A nanobody against a PemK-like, MazF-like toxin

The site on this target mixes aromatic and aliphatic side chains with charged groups and polar loops. A binder has to cover the nonpolar surface without stranding polar atoms that give up their water. The target is a PemK-like, MazF-like toxin from a type II toxin-antitoxin system of Bacteroidia, possibly just one domain of the protein, and the binder is a nanobody. Every structure and outcome here is computed, with no laboratory measurement behind it.

Target sequence: MYTPGNILYFTPFYFPDGGKVKNKYFIVLATSPENTLIATLPTSKDHIPAQIEKSHGCIDLPDINFNCYYFEAQKPITDEGRGFPLETYIYGPQVALFDKCKFKNLYSVQEIDYEIVGKLLEPEFVAIINCIKNSRTVKRKIRRALGATFKG

Starting nanobody: QVQLQESGGGLVQAGGSLRLSCAASGHTFRTNVMGWFRQAPGKEREFVGAISSSGGSTSYADSVKDRFTISRDNAKNTVYLEMNNLKPEDTAVYYCAATRDKLGAATAPSFYNYWGQGTQVTVSS

Modelled complex:
Amino acid sequence: MYTPGNILYFTPFYFPDGGKVKNKYFIVLATSPENTLIATLPTSKDHIPAQIEKSHGCIDLPDINFNCYYFEAQKPITDEGRGFPLETYIYGPQVALFDKCKFKNLYSVQEIDYEIVGKLLEPEFVAIINCIKNSRTVKRKIRRALGATFKG
Amino acid sequence: QVQLQESGGGLVQAGGSLRLSCAASGHTFRTNVMGWFRQAPGKEREFVGAISSSGGSTSYADSVKDRFTISRDNAKNTVYLEMNNLKPEDTAVYYCAATRDKLGAATAPSFYNYWGQGTQVTVSS
């Protein structure tokens, strides 16, 4: 279930701060030793600066403290040759840690609470990891954990 | 089971505007993506546009970009297609479509599990 590269879909997702619940994609990036998930919630919201021409992959602009991995609509990214139906974004500041035990308790019934909707192809996953672990927009402890897990 | 019904089609002069509605009923508006397609006589069904379940993301065919706008009202279980600056080439039967699938190509008709009956739009020159 929480395997690196898995794409999950929660119906609904319960935000840790108690915010409004929403259906959400969830990409597992890594597990850390303390039963912790490193993951991100892709969004449909485009915050890429207007002058930047979007191209599938990492958009990293360190001079303005901006980091994004951009998924073109429909581009195949999974081992079954599927992609996000619409343009989708992950932003470096929104990569977070989640308690794995708490997630298993909240999301216990497959096909009701969550769905595994795909697994990223390894080149795509590696590109996402490199985009995130090399950006100062990502919290330092997350960068360190990803660097330790994915050396290179 | 989801049932989709389009309305709002009709005859309009070139340069005019029209608003289509797609009402969803049954087991509901828990679909992931809603799409609009159109089919002119003798042609294959073609993609017009799509909208995400939240309404936060849209996509449009190049031929309708900047002229057509898709929106959705989840409280009313309805998706809209606002068509502006209509051209004779926009004449077609317009179909609303929906899918429960979370990944796939929004431009492909095979992605969509549920289809409406269609509504005729005729643009006179």

Residues are numbered sequentially along each chain, not by an antibody scheme. Substitutions are always in the nanobody, and each variant is compared with the parent, the best design up to that point.

1. L103Y is predicted to destabilize the complex. In the parent, this CDR3 leucine nestles among target residues Y25, R82, G83, F84 and V117. With tyrosine there is no reliable pose from which to read contacts. A longer, rigid ring tipped with a hydroxyl probably fits poorly where a branched aliphatic chain sits well.

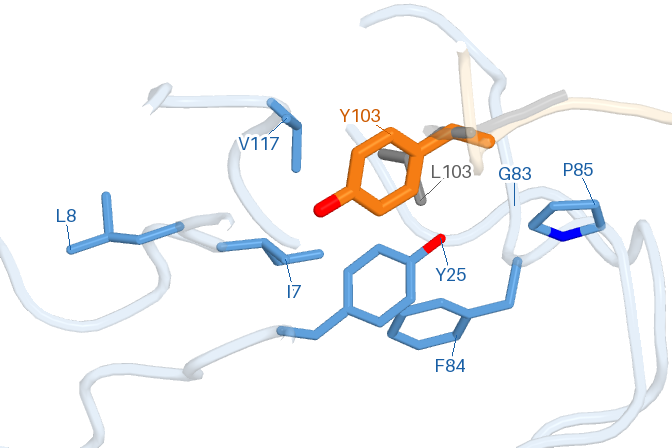
L103Y near target Y25, G83, F84 and V117, with the old side chain gray, the new one orange and target residues blue. These views use one predicted model apiece and draw its polar contacts as dashes; the description keeps to bonds found in a majority of the models.

2. F29S comes out far ahead in the prediction and becomes the parent. The CDR1 phenylalanine has no consistent contact, whereas the serine's backbone hydrogen-bonds to target N23. Next door, binder R30 gains packing against target T11 and a hydrogen bond to the backbone of I112, and binder A106 gains a backbone hydrogen bond to target Q74. None of these uses the serine hydroxyl, which suggests that removing the ring lets the loop settle differently.

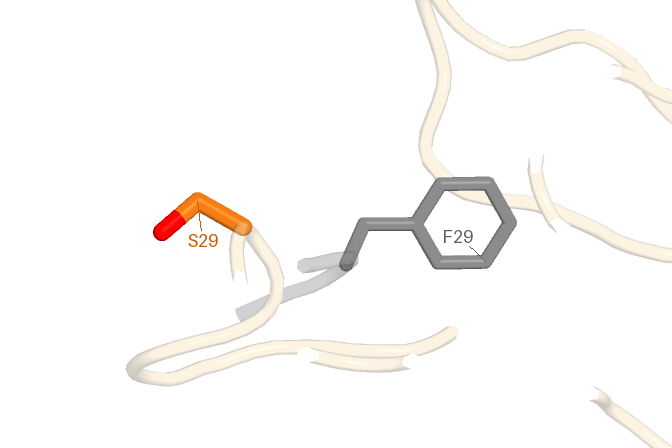
F29S, with no target residue near enough to be drawn.

3. K102M leaves the prediction essentially unchanged. Methionine keeps this CDR3 lysine's packing against target Y9, Y25 and V117 and its backbone hydrogen bond to Y25, but gives up the salt bridge to E115. Elsewhere, binder R30 loses its bond to target I112, while binder V33, S54 and L103 gain contacts with target L86, S44 and R82, respectively. The charge seems dispensable, although those gains could mask a cost. The parent keeps lysine.

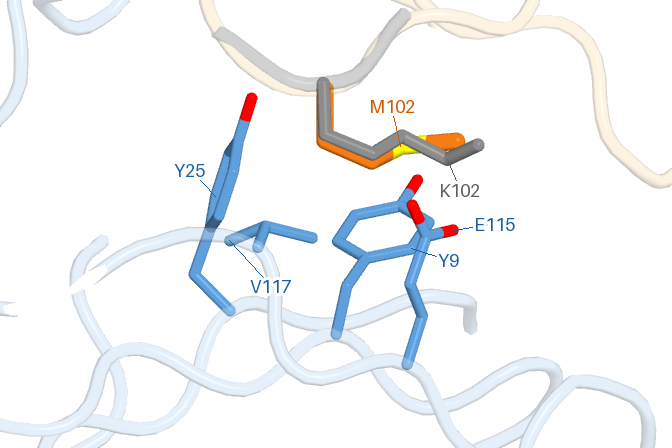
K102M among target Y9, Y25, E115 and V117.

4. S53T makes no appreciable difference to the prediction and is not kept. The CDR2 serine only grazes target Y9, and threonine has no lasting contact. Binder N32 picks up a hydrogen bond to Y9, with no net benefit.

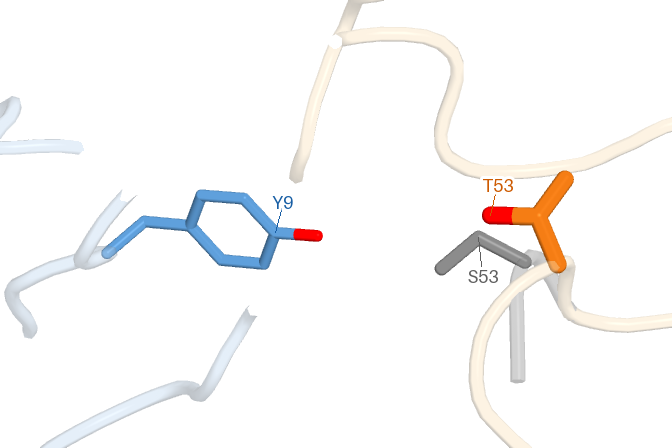
S53T beside target Y9.

5. F111I is predicted to destabilize the complex severely. The CDR3 phenylalanine rests against target P85, and the isoleucine variant has no dependable pose. Aromatic faces pair well with proline rings, and a shorter, beta-branched chain may be unable to supply that surface. The phenylalanine might also support the shape of its own loop.

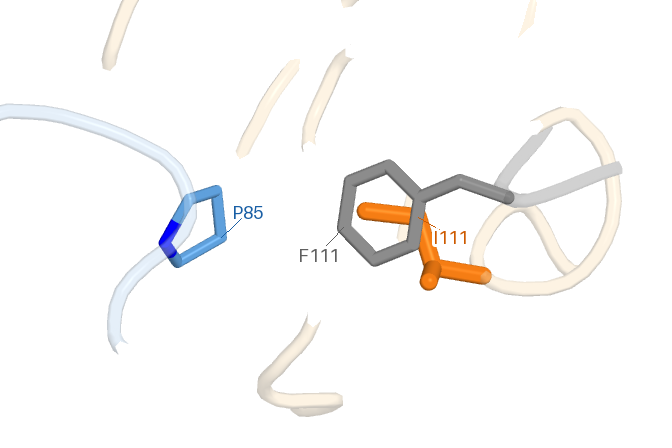
F111I beside target P85.

6. With K102R, the prediction stays about level, so lysine remains. Arginine preserves the packing on target Y9, Y25 and V117, the backbone hydrogen bond and the salt bridge, and also packs against E115. Lysine, methionine and arginine all offer a long, flexible stem, which plausibly matters more here than the group at its tip.

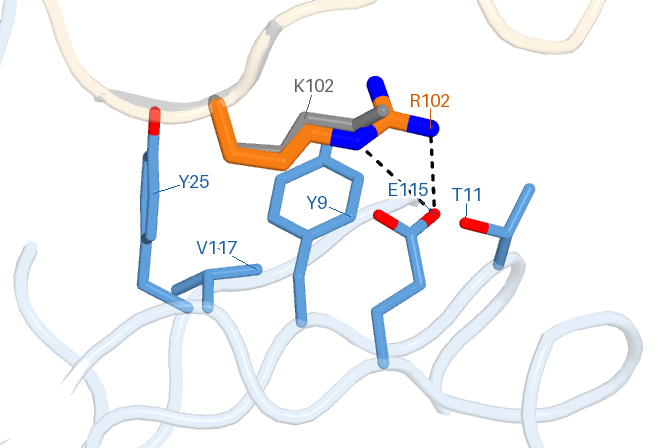
K102R among target Y9, T11, Y25, E115 and V117.

7. A105D is predicted to stabilize the complex and joins F29S in the parent. At this CDR3 position, aspartate lies against target Q74 just as alanine does, while binder A106 and T107 lose their hydrogen bonds to Q74. A carboxylate is reasonable beside a polar amide, but the contacts do not explain the gain.

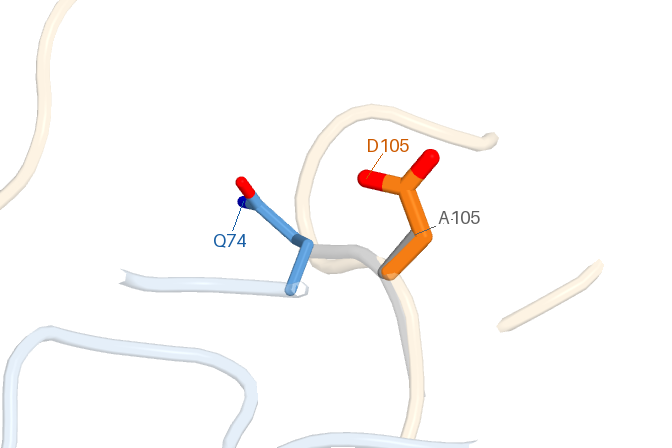
A105D beside target Q74.

8. G104P comes out behind in the prediction. The CDR3 glycine makes a backbone-to-backbone hydrogen bond with target G83, which disappears as proline packs on P85 instead. The neighboring contacts rearrange: binder D101 gains a salt bridge to target R82, and binder L103 trades packing on G83 for packing on Y25 and a backbone bond to R82. Binder K102 stops packing on target Y25, and binder D105 on target Q74. Proline has no amide hydrogen and restricts the backbone, so it probably distorts a loop that fits better with glycine.

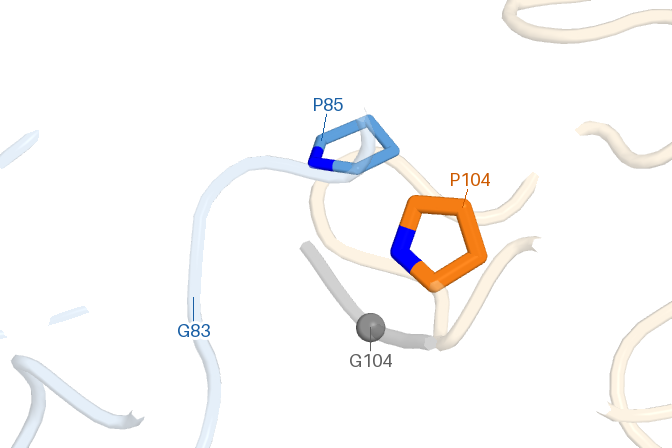
G104P near target G83 and P85.

9. The prediction puts A106I behind the parent. Both alanine and isoleucine pack against target P85 from this CDR3 position, so the larger side chain finds no new partner. Crowding is a plausible cause, though the contacts alone do not show it.

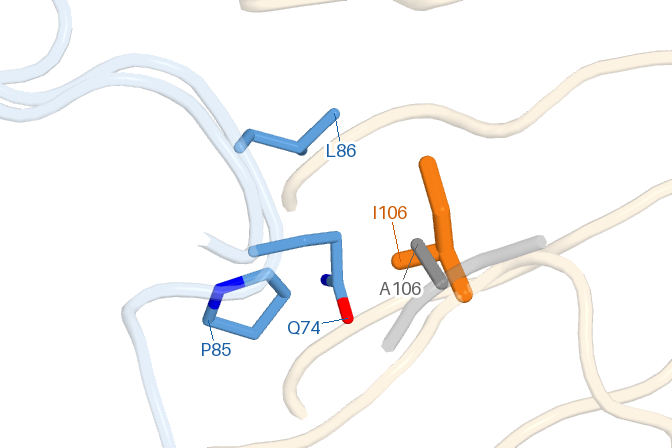
A106I near target Q74, P85 and L86.

10. L103R brings a large predicted destabilization. The parent's leucine is surrounded by target R82, G83, F84 and V117, and arginine yields no trustworthy pose. It would bring a positive charge into largely nonpolar surroundings, close to another arginine. Together with the tyrosine result, this suggests a space that disfavors larger side chains with polar ends.

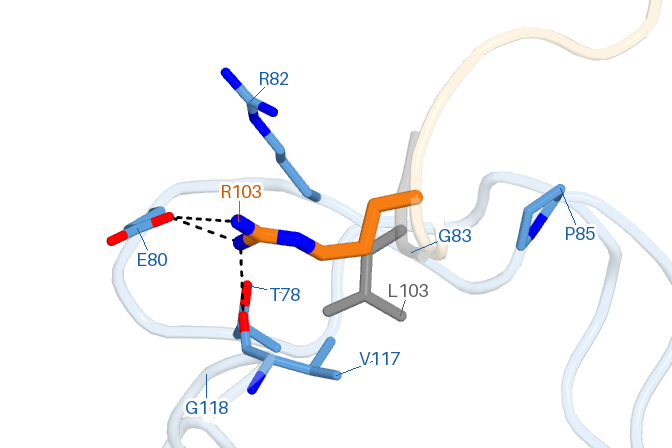
L103R near target T78, R82, G83, P85 and V117.

11. S57Y falls far behind in the prediction. The CDR2 serine packs against target S44 and L86. Tyrosine still touches S44, and it packs against and hydrogen-bonds to E87, but it loses L86. The ring may be too large for the close approach that serine allows, and a new hydrogen bond does not make up the difference.

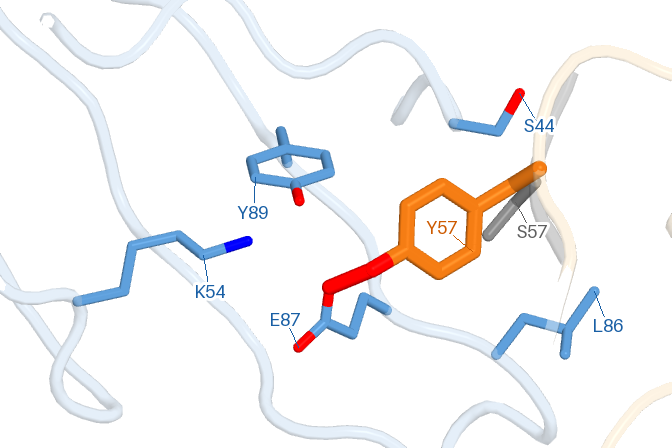
S57Y near target S44, L86, E87 and Y89.

12. S57A is predicted to be about neutral, and the parent keeps serine. Alanine retains the packing on both target S44 and L86. Set beside tyrosine, this implies that small size matters at position 57 and that the hydroxyl contributes little.

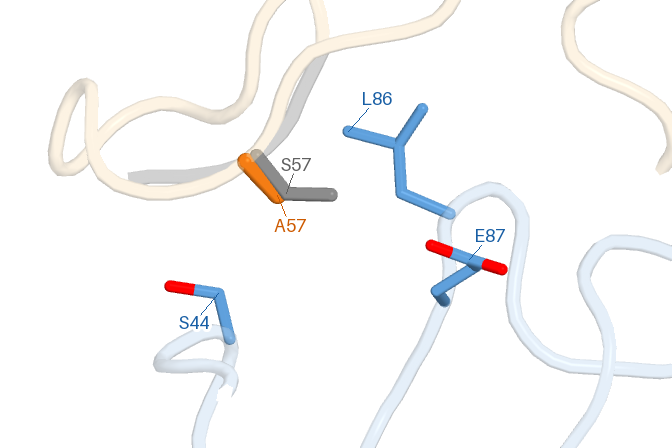
S57A near target S44, L86 and E87.

13. T58V has no clear predicted effect and is not carried forward. The CDR2 threonine just brushes target L86, and valine makes no regular contact. Exchanging a hydroxyl for a methyl preserves the shape at a position that appears peripheral.

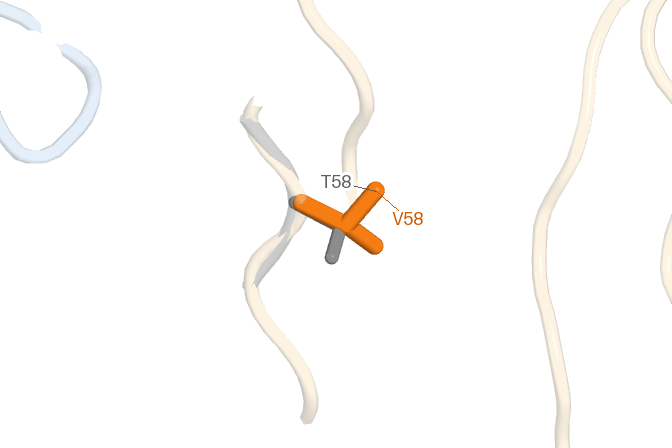
T58V, with no target residue within drawing range.

14. For G104Q, the predicted destabilization is large. The glycine's backbone pairs with that of target G83, and with glutamine the complex has no well-defined pose. Unlike proline, glutamine has an amide hydrogen on its backbone, so a missing donor cannot explain both results. More likely, this position needs glycine's lack of bulk or its unusual freedom of backbone angles.

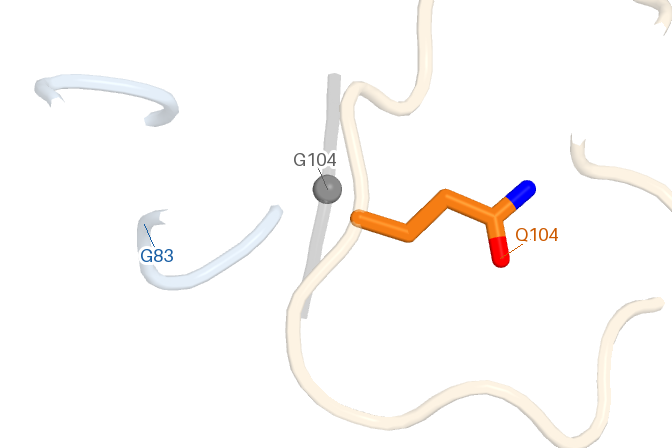
G104Q beside target G83.

15. S59Q comes out ahead in the prediction and is added to the parent. The CDR2 serine makes only a glancing contact with target L86, whereas glutamine hydrogen-bonds to target Q74. Binder V33 also gains packing on L86. The longer side chain, with an amide that can donate and accept, seems to reach a partner too distant for serine.

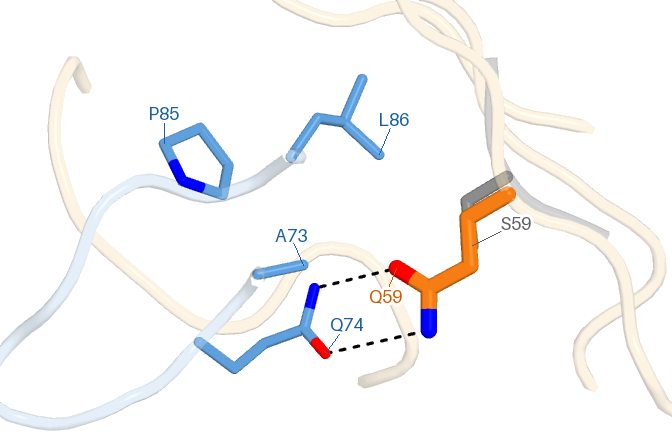
S59Q near target A73, Q74, P85 and L86.

16. R30L ends up about even with the parent in the prediction and is not kept. The CDR1 arginine packs on target T11 and I112 and hydrogen-bonds to the I112 backbone, while leucine holds no consistent contact. Losing all this has little apparent cost, so the contacts R30 gains with F29S are unlikely to be the main source of that earlier improvement.

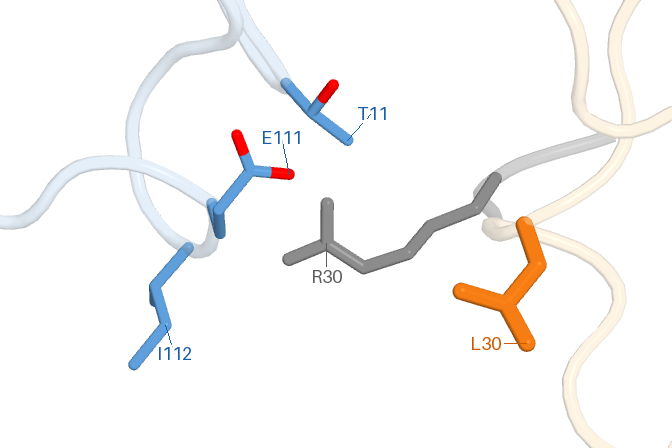
R30L near target T11, E111 and I112.

17. S54G leaves predicted stability much as it is, and serine stays. This CDR2 serine hydrogen-bonds to target S44, and glycine loses the contact. Such a bond may be worth little when water can take its place.

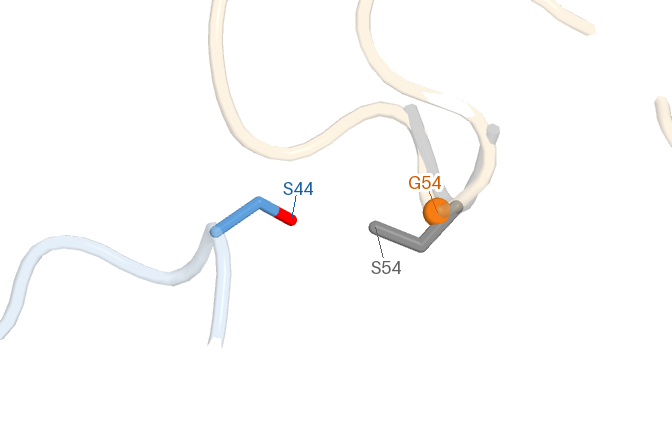
S54G beside target S44.

The best design overall is F29S/S59Q/A105D, which has a confidently modelled interface and comes out far ahead of the starting nanobody in the prediction.

Final nanobody: QVQLQESGGGLVQAGGSLRLSCAASGHTSRTNVMGWFRQAPGKEREFVGAISSSGGSTQYADSVKDRFTISRDNAKNTVYLEMNNLKPEDTAVYYCAATRDKLGDATAPSFYNYWGQGTQVTVSS

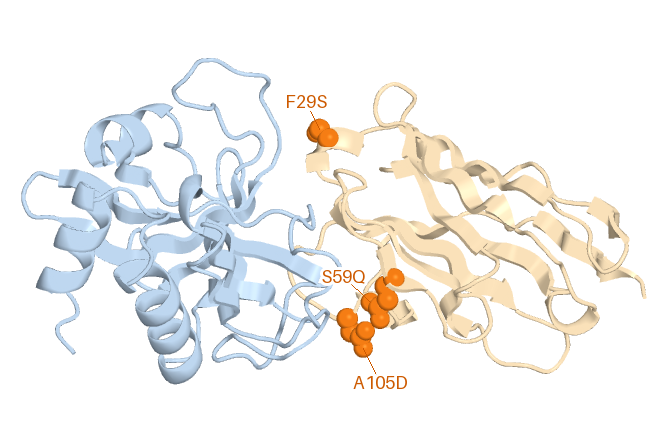
The final complex, with the target pale blue, the binder pale orange and the side chains that differ from the start as orange spheres.

The predictions favor a binder whose CDR3 fits closely against the target stretch from R82 to L86. They favor leucine at binder position 103, against target F84 and V117; glycine at 104, paired with the backbone of target G83; and a small alanine at 106 and an aromatic phenylalanine at 111, both on target P85. Binder position 102 accepts any of the long, flexible side chains tried across target Y9, Y25 and V117, with or without a salt bridge to E115.

Around this core, the predictions favor serine over phenylalanine at binder position 29, a small residue at 57 against target S44 and L86, and glutamine at 59 and aspartate at 105 beside target Q74, though the aspartate's benefit is unexplained. Binder positions 30, 53, 54 and 58 tolerate the substitutions tried. The changes to avoid, as modelled, are added bulk at 57, 104 or 106, a large polar-ended residue at 103, and loss of the ring at 111.